User: A tryptophan sits among leucines on a helix of my target, a bacterial PIN domain-containing protein, and a nanobody is modelled against that patch.

Target: MNLLLDTQIMLWRLLHTATRELMATKHCLVSVASIWEVAIKYRLGKLAVDPTSFRDESLAAGATLLPINDAHAIETVRLPGIYEDPFDRLLIAQAGIEGLVAVSADARWDQYGIARRRP

Starting nanobody: QVQLVESGGGLVQPGGSLRLSCAASGFTIYDYPMIWVRQAPGKGPEWIAYINLSIPINRDDSTKGRFTISRDNAKNTLYLQMTSLKPEDTALYYCARLDEDTFEIEYRGPGTQVTVSS

Folding the sequences together gives this model.
Amino acid sequence: MNLLLDTQIMLWRLLHTATRELMATKHCLVSVASIWEVAIKYRLGKLAVDPTSFRDESLAAGATLLPINDAHAIETVRLPGIYEDPFDRLLIAQAGIEGLVAVSADARWDQYGIARRRP
Amino acid sequence: QVQLVESGGGLVQPGGSLRLSCAASGFTIYDYPMIWVRQAPGKGPEWIAYINLSIPINRDDSTKGRFTISRDNAKNTLYLQMTSLKPEDTALYYCARLDEDTFEIEYRGPGTQVTVSS
């Protein structure tokens, strides 16, 4: 089972034992979109975790990076207008196109018809 | 009012040790994720270590196991134990309280300067 971790869940792995156990036993992916979100928030001073550290910690924890392609970006146009966050919409589109189970604490993701797992 | 005040910095020779303290007031430090961040001149902020619910995570790649976060809940104080200090550890060190859901910085202290020089 291939899992796509959302940005918050990957950041939270440092604080939550269950996420660490999940990553030890399942194939987990982290999107390049999450790295970009971290870069924006880091530059704005909202996060102390820089995007290079986020990537390196994700890889060290055993995650595989999921690149963004054109199909991922195009698919966001077809998502319902329930949720406006462009990073979350892109992650949802990636999960749908790549057949991944999303790991997110945000129950609103259930409205997009993708498989979601609570963290 | 939430306040964080760091102390324990100063000038130290290479190979020396320091313990930084972060005294918190206006909230209980056990209830929130807490982090140590450093910023060297001309560089962006660099996270060093954080702690939530007594579970510390120290950043090994930049500090190579030399720095350890801890806290004393009775004193409402966060600590950073630093050993085997090197000139590249010279920076302003500050503590911060994080939002438990987003990990965004909610409050930070003014910092304490650490200078490692012969």

How should I read the comparisons?

Expert: Every structure and binding effect here is inferred by computation, with nothing measured. Numbering runs sequentially along each chain, not by an antibody scheme. Swaps are always in the nanobody, and each design is compared with the parent sequence, the best one so far.

User: Ile35 in CDR1 grazes target Ala48, and Asp101 in CDR3 makes a backbone hydrogen bond to target Gln8. Is binding impaired by Ile35 to Val with Asp101 to Ser?

Expert: No, it's predicted to be preserved. Val35 has no lasting contact and Ser101 only brushes target Gln8, so neither original contact seems essential. The parent sequence stays.

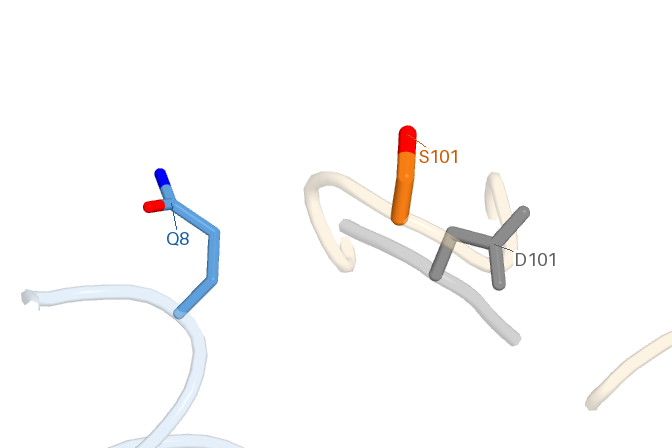
Asp101 to Ser beside target Gln8, with the old side chain gray, the new one orange and the target blue. Dashes in these pictures mark polar contacts in a single prediction; the description keeps to bonds found in a majority of the models.

User: In CDR2, Ile57 rests on target Leu14 and Arg59 hydrogen-bonds to target Ser53. Do Ile57 to Met and Arg59 to Ser make a better binder?

Expert: No, a worse one, by prediction. No reliable bound arrangement emerges, so there are no new contacts to read. Serine may be too short to replace arginine, but the swaps aren't separated here.

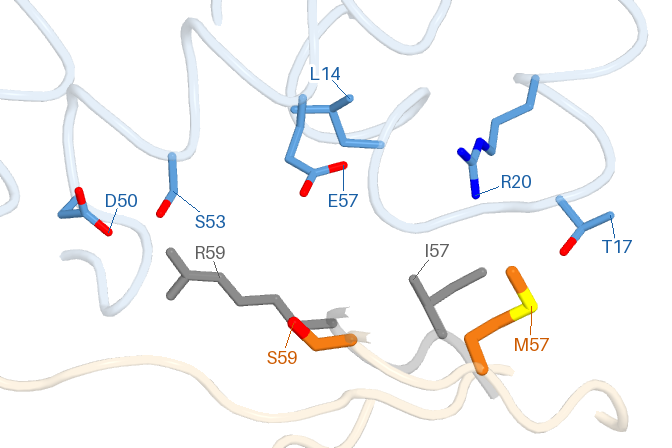
Ile57 to Met and Arg59 to Ser, with target Leu14, Arg20, Asp50 and Ser53.

User: After Asp101 to Ser alone, at that bond to target Gln8, does the nanobody bind more or less avidly?

Expert: Apparently neither; predicted binding looks unchanged. Ser101 skims target Gln8, while binder Ile57 picks up target His16. The aspartate appears dispensable, but the swap isn't kept.

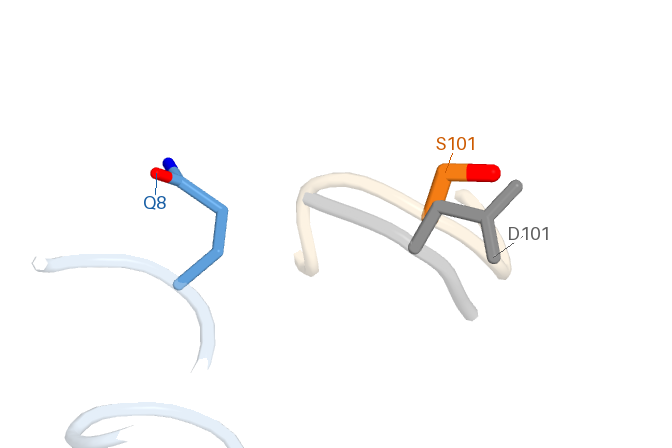
Asp101 to Ser, next to target Gln8.

User: Asn52 in CDR2 lies against target Leu15. Is binding impaired by Asn52 to Met together with Asp101 to Ser?

Expert: No, it's expected to hold about level. Met52 makes no steady contact, and Ser101 grazes target Gln8 and Trp12. Binder Trp47 gains packing on target Leu15, as does binder Glu104 on target Lys41, which may compensate. Neither swap is kept.

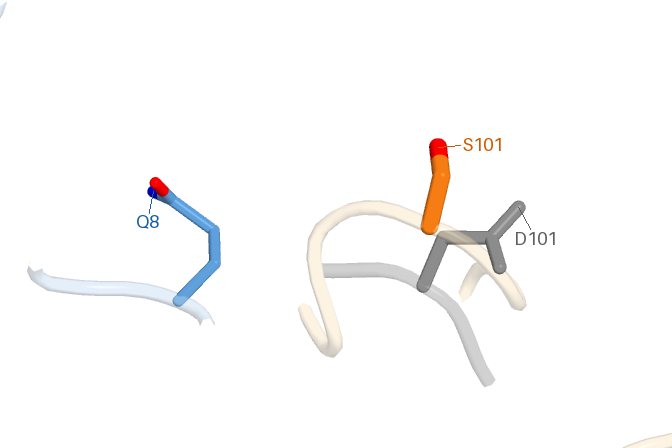
The Asp101 to Ser swap of this pair, with target Gln8.

User: Does Asn52 to Leu, at the same contact with target Leu15, make a better binder?

Expert: No, a far worse one in the predictions, with no trustworthy placement on the target. Contacts can't explain it. Perhaps branched, nonpolar leucine fits badly where asparagine sits, whereas flexible methionine can move aside.

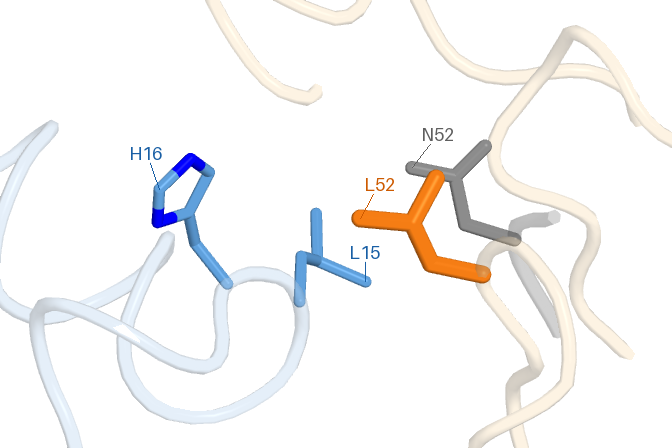
Asn52 to Leu, with target Leu15 and His16.

User: Tyr50 in CDR2 touches target Leu15, and Phe103 in CDR3 covers target Leu11, Trp12 and Leu15. After Tyr50 to Met and Phe103 to Leu, is binding more or less avid?

Expert: Far more avid, the predictions suggest, and this becomes the parent sequence. Met50 reaches both Leu14 and Leu15 of the target, while Leu103 keeps target Leu11 and Leu15. Binder Asp101 gains a backbone hydrogen bond to target Trp12, and binder Glu104 settles against target Lys41. Aliphatic chains may nest among these leucines better than rings, though this pair alone can't assign the credit.

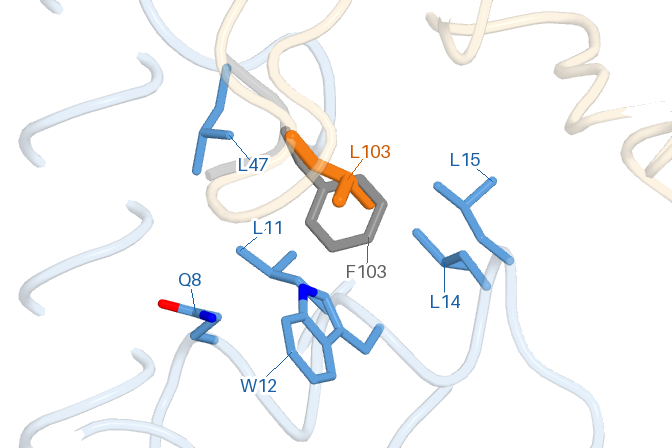
Phe103 to Leu among target Leu11, Trp12, Leu14 and Leu15.

User: Met50 now spans target Leu14 and Leu15. Is binding impaired by turning Met50 back to Tyr?

Expert: Yes, severely, as computed. Tyr50 keeps only target Leu15. Binder Pro33 and Asn52 lose that leucine, and binder Trp47 loses target Leu14, although Leu103 gains target Trp12. This isolates Met50 as important, probably because its pliable chain lets its neighbours close onto the helix.

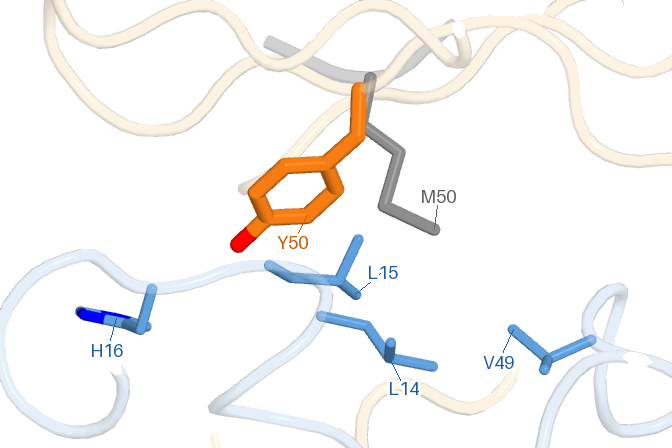
Met50 to Tyr, with target Leu14, Leu15, His16 and Val49.

User: Pro33 in CDR1 also leans on target Leu15. Does Pro33 to Leu, combined with Met50 to Tyr, make a better binder?

Expert: No, a much worse one is predicted. Tyr50 touches target Leu14 and Leu15 and hydrogen-bonds to their backbone, but Leu33 hardly reaches target Leu15. Among other losses, binder Arg59 gives up its salt bridge to target Asp50. The new bonds apparently can't offset the disturbance around them.

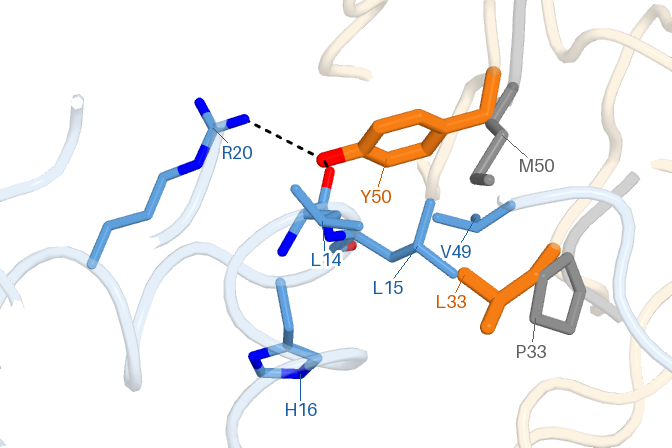
Met50 to Tyr and Pro33 to Leu, near target Leu14, Leu15 and His16.

User: Leu53 and Ile55 in CDR2 have no stable contact with the target. After Leu53 to Lys and Ile55 to Asp, is binding more or less avid?

Expert: More avid, it seems from the modelling, and both swaps join the parent sequence. Neither new residue holds a contact, and binder Glu104 loses its packing on target Lys41, so contacts don't explain the gain. Polar side chains may simply suit an exposed loop.

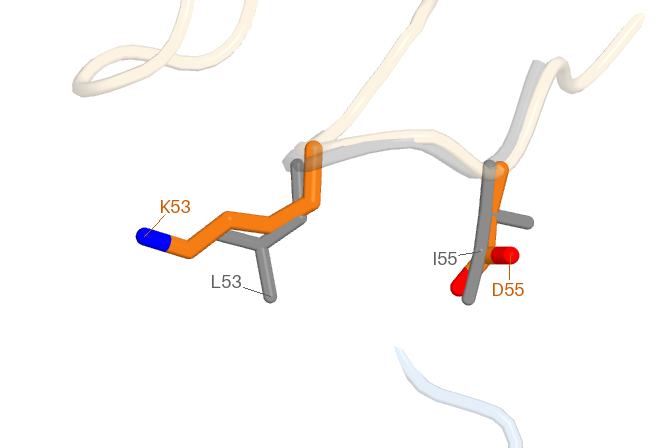
Leu53 to Lys and Ile55 to Asp, with no target residue near enough to draw.

User: Ile57 still rests on target Leu14. Is binding impaired by Ile57 to Met on its own?

Expert: Not at all; it's predicted to be enhanced, and Met57 is carried forward. It keeps target Leu14 and extends to target Arg20. Binder Asp55 now hydrogen-bonds to target Thr17 and forms a salt bridge with target Arg20, so the longer chain may help seat the loop. That casts suspicion on Arg59 to Ser in the earlier pair, although the parent sequence differs.

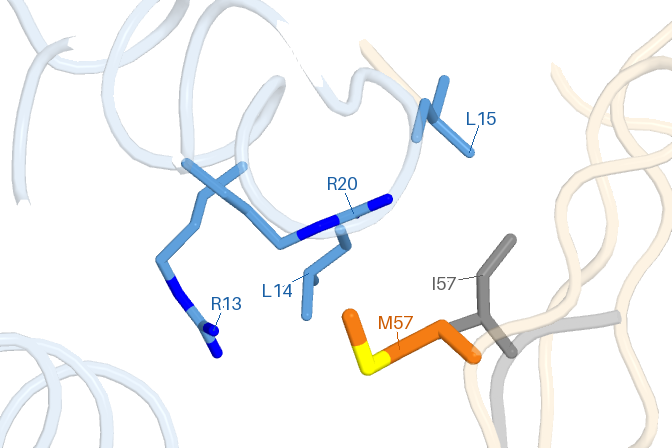
Ile57 to Met, with target Arg13, Leu14, Leu15 and Arg20.

User: In CDR3, Glu100 grazes target Trp12 and Leu15, while Glu104 forms a salt bridge with target Lys41 and lies along target Lys46. Do Glu100 to His and Glu104 to Arg make a better binder?

Expert: No, a far worse one, as modelled. His100 packs against target His16 and hydrogen-bonds to it, but Arg104 loses the salt bridge and puts positive charge against target Lys46. The charge reversal is the likelier cause, though it isn't isolated.

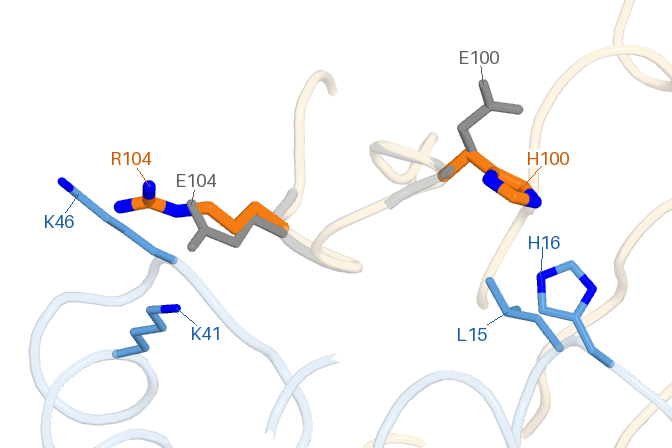
Glu104 to Arg and Glu100 to His, with target Leu15, His16, Lys41 and Lys46.

User: Ile29 in CDR1 has no steady contact, and Asp55 engages target Thr17 and Arg20. After Ile29 to Phe and Asp55 to Leu, is binding more or less avid?

Expert: Apparently neither; computed binding is about the same, so the parent sequence stands. Phe29 finds no lasting partner, and Leu55 rests on target His16 and Thr17. That packing may substitute for the lost polar bonds.

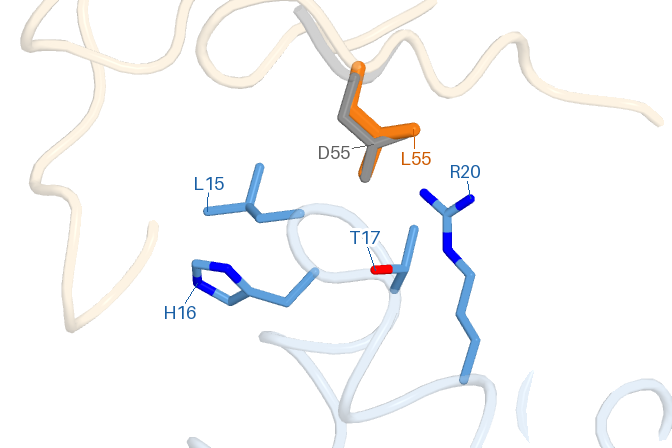
Asp55 to Leu, with target Leu15, His16, Thr17 and Arg20.

User: Met50 touches target Leu14 and Leu15, and Asn52 shares the latter. Is binding impaired by Met50 to Tyr with Asn52 to Phe?

Expert: Yes, heavily, by prediction. Tyr50 meets target Leu15 and His16, and Phe52 meets target Trp12 and His16. Neighbouring contacts shuffle: binder Trp47 and Met57 gain target Leu15, but Pro33 loses it, and Trp47 lets go of target Leu14 and Ser53. The rings probably crowd the helix, and Tyr50 could account for the drop by itself.

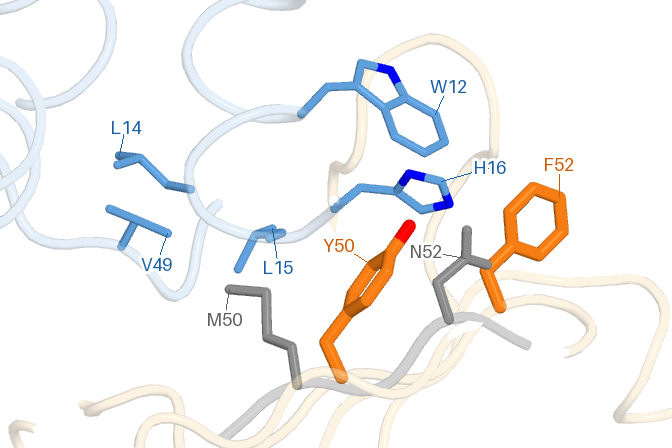
Met50 to Tyr and Asn52 to Phe, with target Trp12, Leu14, Leu15 and His16.

User: Thr102 in CDR3 lightly touches target Gln8, Leu11 and Leu47. Does Thr102 to Ser, with Asn52 to Phe at the target Leu15 contact, make a better binder?

Expert: No, a worse one is expected. Ser102 keeps the same light contacts, while Phe52 trades target Leu15 for Trp12. Binder Pro33 also loses target Leu15, and binder Trp47 shifts from target Ser53 and Glu57 toward Leu15 and the Ala48 backbone. Rigid bulk at position 52 is the plausible, but unproven, cause.

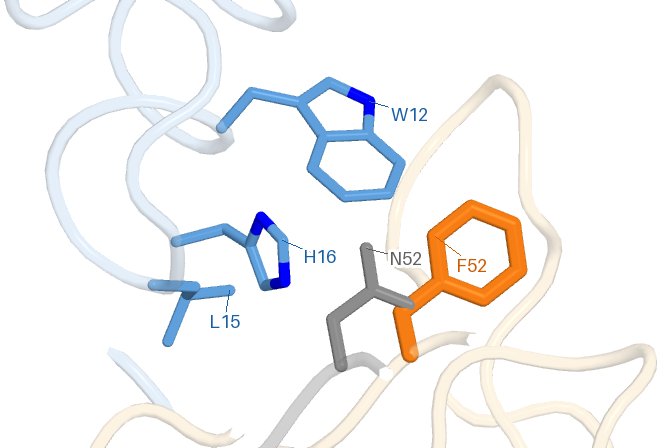
Asn52 to Phe, with target Trp12, Leu15 and His16.

User: Glu104 pairs with target Lys41 and touches target Lys46. After Glu104 to Trp, is binding more or less avid?

Expert: Far less avid, the modelling suggests. Trp104 lies against target Lys41, Lys46 and Leu47, but the salt bridge is gone, as is the one between binder Arg59 and target Asp50. These lysines seem to need negative charge more than added surface.

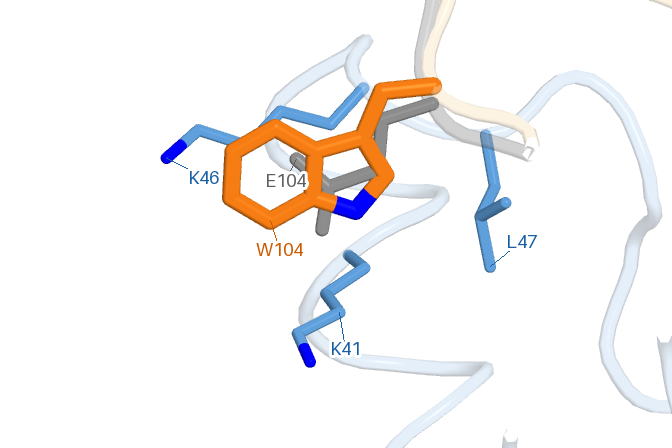
Glu104 to Trp, with target Lys41, Lys46 and Leu47.

User: Leu103 nestles among target Leu11, Leu14 and Leu15, and Ile105 bonds backbone to backbone with target Lys46. Is binding impaired by Leu103 to His and Ile105 to Val?

Expert: Yes, greatly, in the predictions. His103 keeps those leucines and adds target Leu47, and Val105 retains the backbone bond, but binder Val37 and Trp47 lose target Ala48. Burying a polar ring among leucines is probably costly, though the valine may contribute.

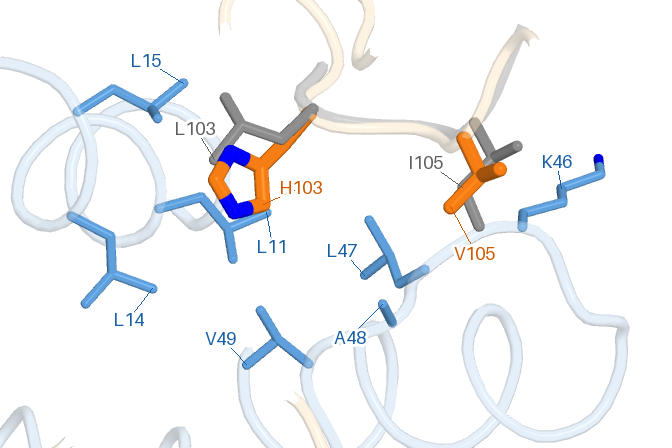
Leu103 to His and Ile105 to Val, with target Leu11, Leu14, Leu15, Lys46 and Ala48.

User: Which design ranks highest overall?

Expert: The one carrying Tyr50 to Met, Leu53 to Lys, Ile55 to Asp, Ile57 to Met and Phe103 to Leu. It is predicted to bind far better than the start, with a confidently modelled interface.

Its sequence: QVQLVESGGGLVQPGGSLRLSCAASGFTIYDYPMIWVRQAPGKGPEWIAMINKSDPMNRDDSTKGRFTISRDNAKNTLYLQMTSLKPEDTALYYCARLDEDTLEIEYRGPGTQVTVSS

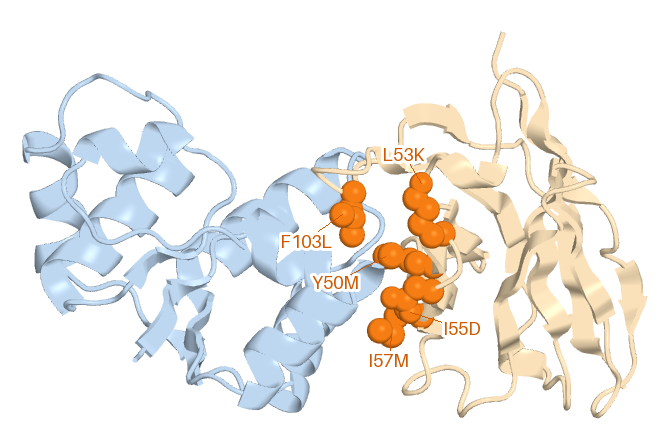
The whole complex, with the target pale blue, the binder pale orange and side chains that differ from the start as orange spheres.

User: What does this target want from a binder?

Expert: The predictions favor nonpolar, nonaromatic side chains around target Leu11, Leu14 and Leu15. Single swaps support binder Met50 and Met57, while Leu103 is supported only in combination. They also favor glutamate at binder position 104, facing target Lys41 and Lys46.

Around that core, binder Pro33 and Asn52 rest on target Leu15, Arg59 pairs with target Asp50, and the Ile105 backbone bonds to target Lys46. The framework takes part too, with Pro45 on target Tyr42, and Val37 and Trp47 on target Ala48. Binder Lys53 and Asp55 are favored as a pair, although position 55 appears to tolerate leucine, just as 101 tolerates serine.

The predictions disfavor tyrosine at binder position 50, leucine at 52 and losing the acid at 104. With less certainty, they also count against phenylalanine at 52, serine at 59 and histidine at 103.